Biochemist: How does a nanobody grip a surface that mixes small hydrophobic side chains, charged groups on a helix and the backbone of a strand? That is the problem posed by this putative endonuclease from Paraperlucidibaca.

The target: MAVWSVYLLLCHGQRIYTGVSTDVARRVAQHERGTGAKFTRAHTPIALLGTTTCASRGEALRLEHRIKQLSPDAKRALALSWQSGLAPESPSDTPHKHAPPAP

The starting nanobody: QVQLQESGGGLVQAGGSLRLSCAASGSSSIILRDGWYRQAPGKQRELLASIYSGGSTDYADSVKDRFTISRDNAKNTVYLQINSLKPEDTAVYYCNSRLLLVSGRIESYWGQGTQVTVSS

Structure prediction before any mutation:
């Protein structure tokens, strides 16, 4: 039995993508590869801002539609309201390890 | 703290094969994409192969008939099988992992590289 979620994905250029999925992590990997949505092919993902589960696919689709009409600030506030542990402040595992090694 | 360590490089005669390994250690995160790159002296770093969390793979045209990327999730290790090696394949080979962290951030991590030298 699949559980439908709505998610908010921060992308390059301060753009926020709204989507629905039964497996958000797999969907984010599709966006990373460039096979997710036209929006994310142009703006690579940076962070998953939040997710919320819905009772049905129809509920998720209706919620997605309403969220897409929100301003970026409203989307961020909404994402924060959905989670306890997915609202990153500044944690970074290892900032110096994110750069490619010098040849 | 995520750390990637490549191994399996070395000196091999042309026509030979090597299997490169990239073992990840540190805190567990969701792997979005693992990739292998190489860089020869004086050249730009080149993406060779990618494997995504769903199992899909992509290869550079220059290597797709000779190289195979695979992943063993139980060992948290990604492999690059490199066959029919040529002197032109001489380079430092790097692994890269794109991870979805528990914080929600998506970050890239790199290994320090392993040298592959192919003698004619």
């Amino acid at each position: 039995m699949a559980v439908w979620s709505v998610y908010l994905l921060l992308c390059h250029g301060q753009r926020i993508y709204t989507g629905v999925s039964t497996d958000v992590a797999r969907r984010v990997a599709q966006h990373e590869r460039g096979t997710g949505a036209k929006f994310t092919r142009a703006h690579t993902p940076i962070a998953l801002l939040g997710t919320t589960t819905c009772a049905s696919r129809g509920e998720a689709l209706r919620l997605e539609h309403r969220i897409k009409q929100l301003s970026p600030d409203a989307k961020r506030a909404l994402a924060l309201s959905w989670q306890s542990g997915l609202a990153p402040e500044s944690p970074s595992d290892t900032p110096h390890k994110h750069a490619p090694p010098a040849p | 703290q995520v750390q990637l360590q490549e191994s399996g490089g070395g000196l091999v005669q042309a026509g030979g094969s090597l299997r490169l390994s990239c073992a990840a250690s540190g805190s567990s995160s969701i792997i979005l994409r693992d990739g292998w790159y190489r860089q020869a002296p004086g050249k730009q770093r080149e993406l060779l192969a990618s494997i995504y969390s769903g199992g899909s793979t992509d290869y550079a045209d220059s290597v797709k008939d000779r190289f195979t990327i695979s992943r063993d999730n139980a060992k948290n290790t990604v492999y690059l099988q490199i066959n029919s090696l040529k002197p032109e394949d001489t380079a430092v080979y790097y692994c890269n992992s794109r991870l979805l962290l528990v914080s929600g951030r998506i970050e890239s991590y790199w290994g320090q590289g392993t040298q592959v030298t192919v003698s004619s």

Structural biologist: Every structure and binding outcome here is computed, not measured. Numbering runs sequentially along each chain, with no antibody scheme.

Biochemist: Binder Y52 in CDR2 rests against target R33, and binder R98 in CDR3 forms a salt bridge with target E32. Does Y52Q with R98H improve binding?

Structural biologist: No, predicted binding is worse, with no reliable pose. Histidine is shorter and mostly neutral, so it may lose the bridge, but either replacement could be responsible.

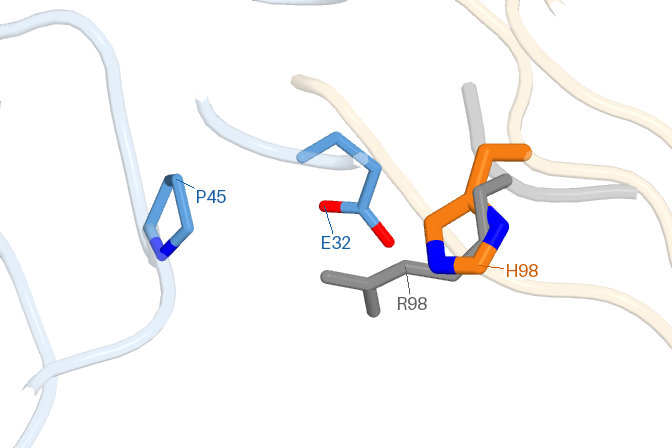
R98H on the earlier pose near target E32 and P45, with the old side chain gray, the new orange and the target blue. Throughout, dashed lines are the polar contacts of just the one model drawn; some don't hold up in repeat predictions, and the text doesn't count them.

Biochemist: Binder S29 in CDR1 has no lasting target contact. Does S29G disrupt association?

Structural biologist: No, it is predicted to promote it, and becomes the working design. Glycine makes no steady contact either, but the pose shifts and the framework lets go of target P100, P101 and P103. Added loop flexibility might help; the contacts don't explain the gain.

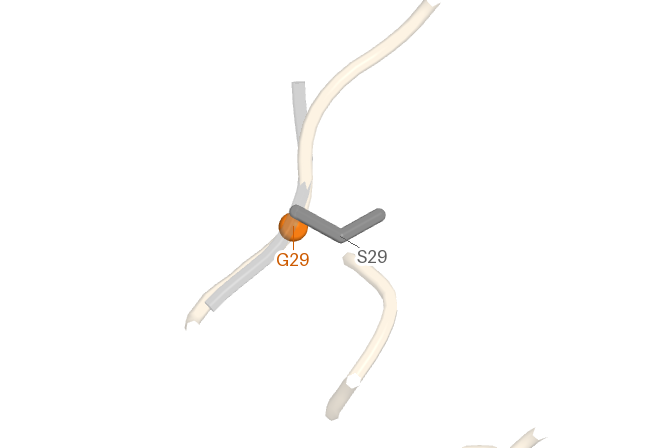
S29G, with no target residue close enough to draw.

Biochemist: Binder I30 touches target A25, Y52 now meets target E32 and R33, S103 grazes target L48, and L101 has no steady partner. Would I30N, Y52N, L101V and S103N make a better binder?

Structural biologist: Probably not; it looks far worse, and no pose is dependable. Small, polar asparagines may give up the packing at 30 and 52.

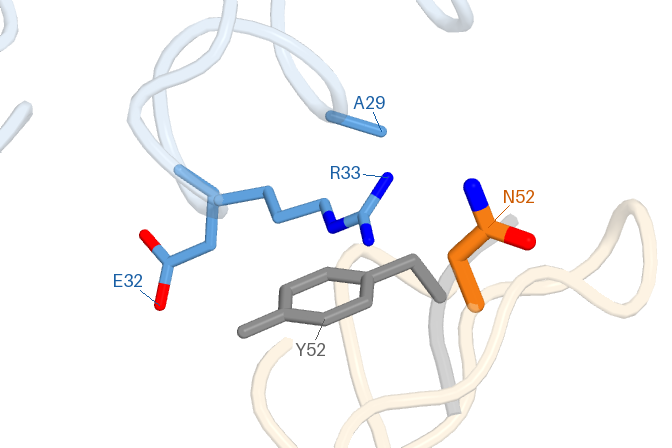
Y52N on the earlier pose near target A29, E32 and R33.

Biochemist: Do I30V, S56Y, G104S and I106T strengthen binding? Binder I30 meets target A25, and S56 hydrogen-bonds to target R33. In CDR3, G104 and I106 pair backbones with target L48 and I46, while I106 also packs against target P45 through A47.

Structural biologist: No, predicted binding falls sharply, leaving no convincing pose. Disturbed strand pairing is one possible cause.

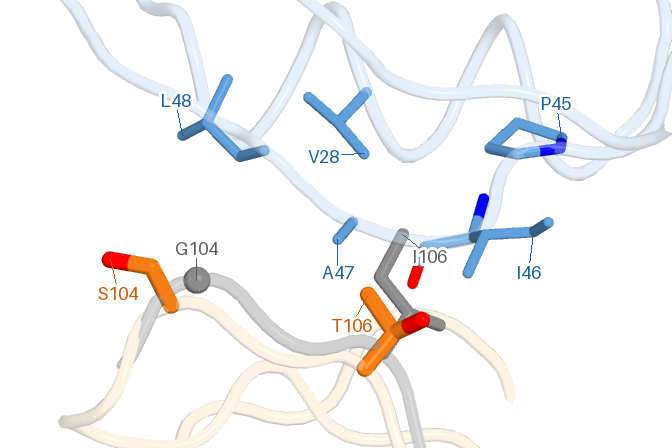
I106T and G104S on the earlier pose near target P45, I46 and L48.

Biochemist: Binder R33 brushes target E32, and S56 bonds to target R33. Binder R98 holds target E32 and now P45's backbone, while I106 lies along the strand. Do R33N, S56Q, R98Y and I106M disrupt association?

Structural biologist: Yes, severely in the prediction, with the pose left uncertain. Removing both arginines near the glutamate plausibly contributes.

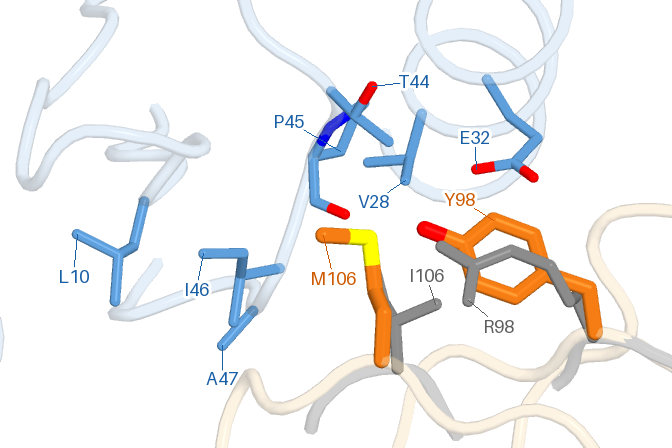
I106M and R98Y on the earlier pose near target E32, P45 and I46.

Biochemist: Would S56D, T57K, S103N and R105P help? Binder S56 bonds to target R33, which T57 only skims; binder S103 and R105 lightly touch the target strand.

Structural biologist: Probably not; the model looks worse. In a shifted pose, D56 gains a salt bridge to target R33, and N103 and P105 reach target Q83 and S92. But binder R98 loses target P45, and I106 loses target A47. Proline may distort the pairing loop.

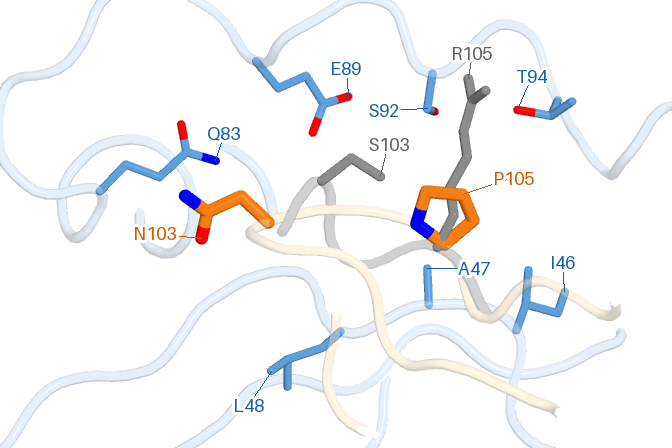
S103N and R105P, with the old binder on the new pose, near target L48, Q83 and S92.

Biochemist: Binder G54 grazes target R26, S56 and D58 hold target R33, and L100 contacts target A25 and L48. Do G54L, S56F, D58A and L100E raise affinity?

Structural biologist: No, expected affinity drops steeply, without a credible pose. The arginine loses its polar partners and a hydrophobic contact becomes charged; either could be costly.

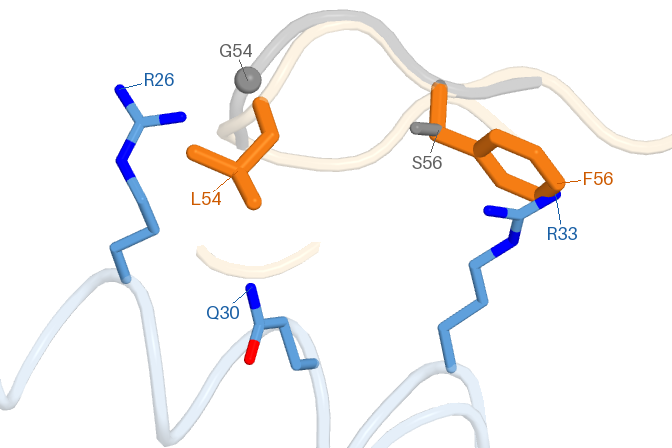
S56F and G54L on the earlier pose near target R26, Q30 and R33.

Biochemist: Does G104S alone disrupt association? That binder glycine pairs with the backbone of target L48.

Structural biologist: Yes, predicted association is badly disrupted, and no clear pose emerges. Serine keeps the backbone bonding groups, so the site probably needs glycine's small size or unusual torsion angles. This could also account for the earlier variant containing G104S.

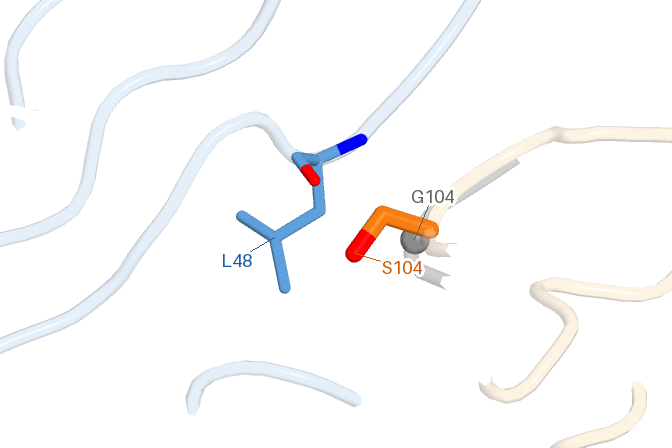
G104S on the earlier pose beside target L48.

Biochemist: Binder L100 sits against target A25 and L48, and I106 against the strand. Would L100R with I106V be an improvement?

Structural biologist: Probably not; it looks much worse, with no trustworthy placement. Arginine brings charge to a hydrophobic patch, while valine offers less packing surface.

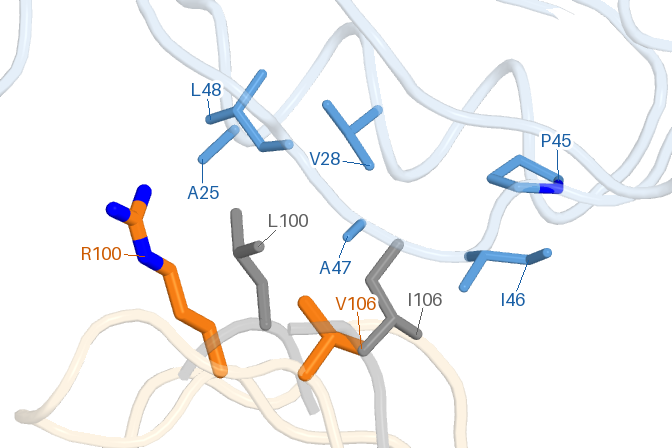
I106V and L100R on the earlier pose near target A25, I46 and L48.

Biochemist: Binder S56 and D58 engage target R33, while L100 and, faintly, S103 touch target L48. Do S56G, D58M, L100R and S103Y tighten binding?

Structural biologist: No, computed binding is far weaker and the pose unresolved. Lost polar bonds and the charge at 100 are both suspects.

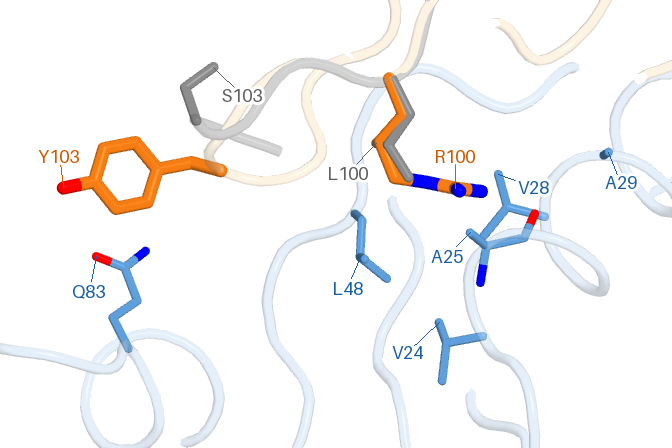
L100R and S103Y on the earlier pose near target A25, L48 and Q83.

Biochemist: Binder L32 covers target V28 and A29, and I106 covers target P45 through A47. Do L32F and I106F disrupt association?

Structural biologist: Yes, heavily in the model, which settles on no firm pose. Both stay hydrophobic, so one or both rings may simply fit poorly.

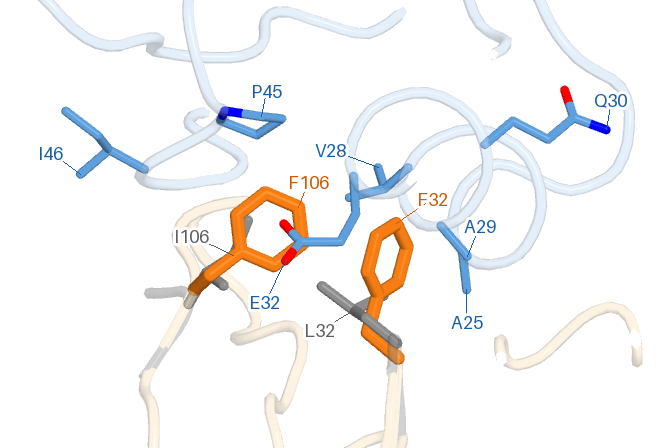
I106F and L32F on the earlier pose near target V28, A29 and P45.

Biochemist: Would Y52K improve the binder? The tyrosine lies against target E32 and R33.

Structural biologist: Probably not; it looks far worse, lacking a reliable pose. Lysine might reach the glutamate, but it gives up a flat packing face and puts positive charge beside the arginine.

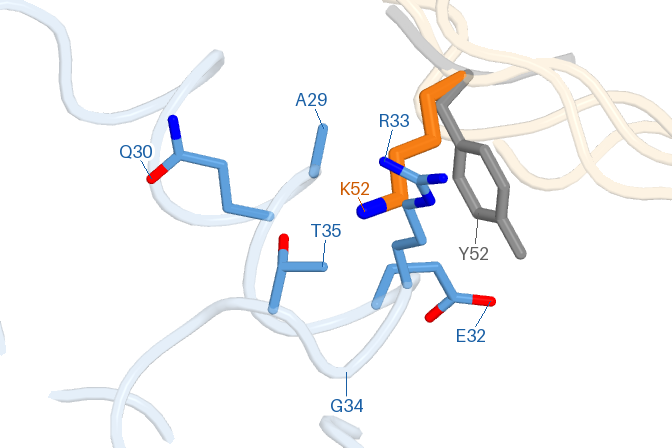
Y52K on the earlier pose near target E32 and R33.

Biochemist: Does I106L improve binding? The binder's isoleucine packs along target P45, I46 and A47.

Structural biologist: No, predicted binding declines. Leucine keeps the backbone bond to target I46 but trades A47 for V28; the pose shifts, and binder Y52 loses target E32. Branching next to the backbone probably suits this strand pairing better.

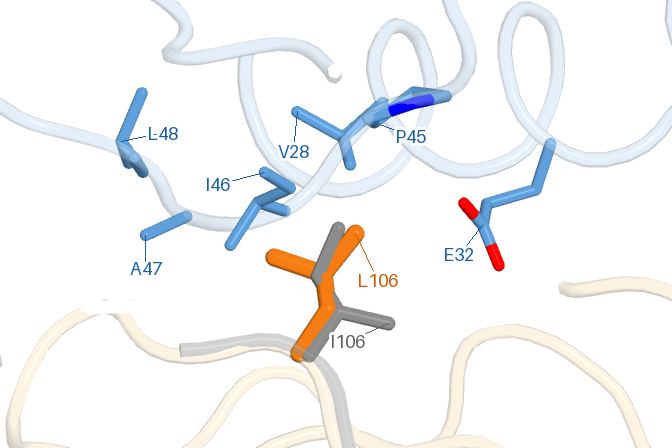
I106L, with the old binder on the new pose, near target V28, I46 and A47.

Biochemist: In CDR2, binder S53 hardly reaches target A29, and S56 hydrogen-bonds to target R33. Do S53L and S56D disrupt association?

Structural biologist: No, predicted association improves greatly, making this the working design. The pose adjusts, L53 packs against target A25, and D56 forms a salt bridge with target R33. Hydrophobic burial and charge pairing could both help. Neither is isolated, and S56D also appeared in a poorer variant.

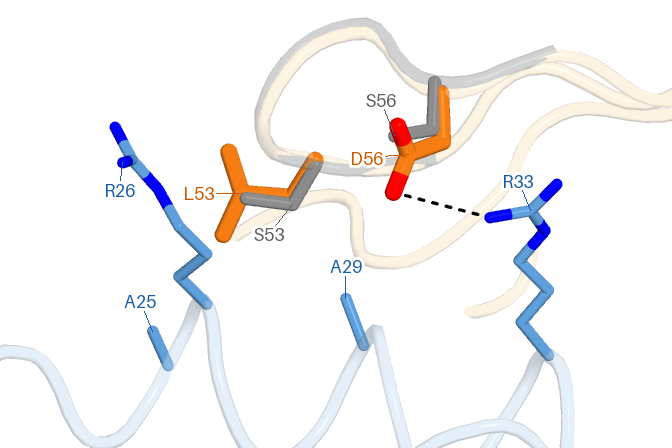
S53L and S56D, with the old binder on the new pose, near target A25, A29 and R33.

Biochemist: Binder Y52 still contacts target E32 and R33, and R98 holds target E32 and P45. Would Y52F with R98L be better?

Structural biologist: Probably not; it looks far worse, with no dependable pose. Phenylalanine keeps the ring, so I suspect the lost salt bridge, though the missing hydroxyl may matter too.

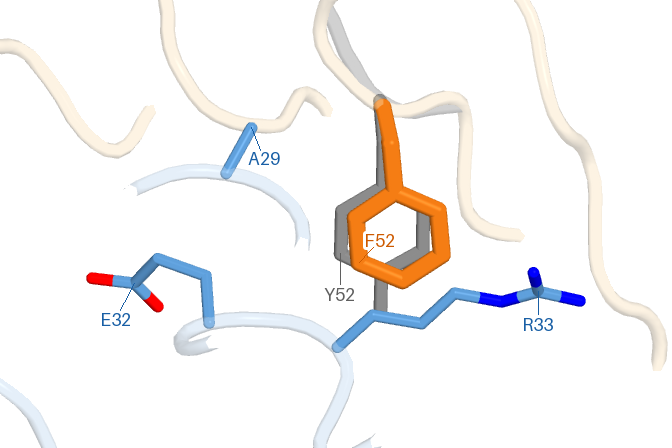
Y52F on the earlier pose near target A29, E32 and R33.

Biochemist: Binder L53 meets target A25, D58 pairs with target R33, R105 skims the strand, and Y109 has no steady partner. Do L53V, D58W, R105V and Y109Q increase affinity?

Structural biologist: No, predicted affinity is much lower. V53 only grazes the helix, W58 cannot form the salt bridge, and D56 packs less against target R33. A new bridge from binder R33 to target E32 apparently cannot compensate.

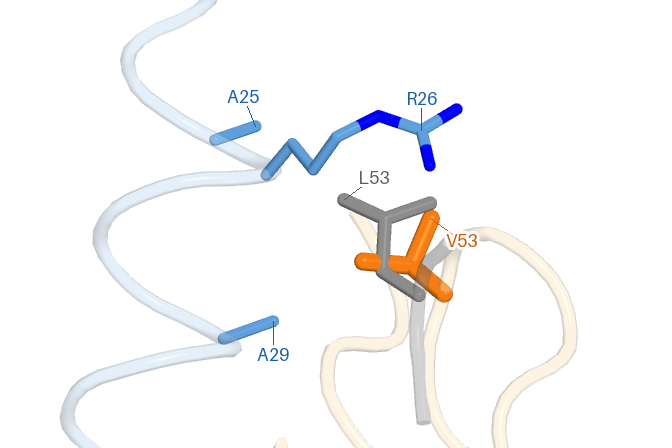
L53V near target A25, R26 and A29.

Biochemist: Binder T57 brushes target R33, while I31, L99 and now S103 make no stable contact. Do I31P, T57I, L99V and S103N disrupt association?

Structural biologist: No, the prediction improves, and they enter the working design. The pose shifts without these residues gaining contacts. They may shape the loops, but the cause is unclear.

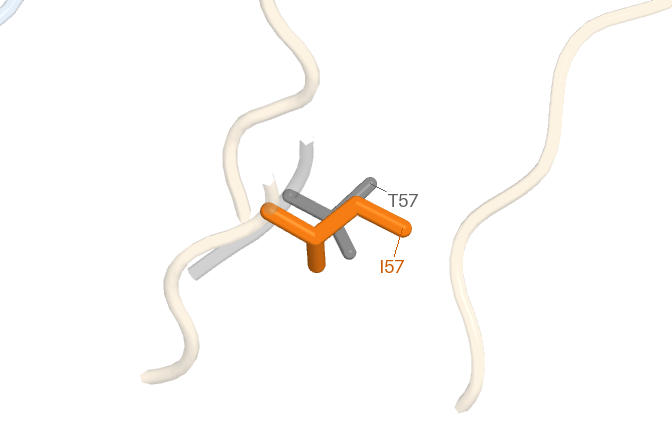
T57I, with no target residue close enough to draw.

Biochemist: Which design comes out best, and what does this target want?

Structural biologist: That last variant, carrying S29G, I31P, S53L, S56D, T57I, L99V and S103N. Its modelled interface is confident, and it is predicted to bind far better than the start.

Its sequence: QVQLQESGGGLVQAGGSLRLSCAASGSSGIPLRDGWYRQAPGKQRELLASIYLGGDIDYADSVKDRFTISRDNAKNTVYLQINSLKPEDTAVYYCNSRVLLVNGRIESYWGQGTQVTVSS

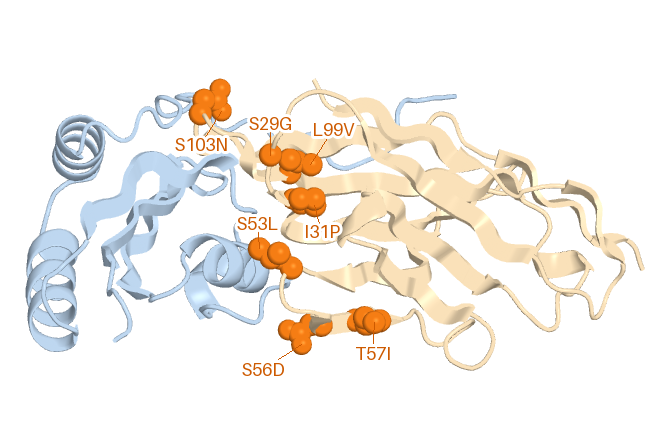
The final complex, with the target pale blue, the binder pale orange and side chains differing from the start as orange spheres.

Structural biologist: The predictions favor aliphatic binder residues at 30, 32, 53 and 100, covering target A25, V28, A29 and L48. They favor complementary charges, with binder D56 and D58 at target R33 and binder R98 at target E32, alongside Y52's ring. Along the target strand, they favor binder G104 and I106 pairing with L48 and I46.

The clearest things to avoid, from single replacements, are serine at 104, lysine at 52 and leucine at 106. Combined replacements also argue, less directly, against charge at 100, aromatic rings at 32 and 106, and removing the charges at 58 and 98.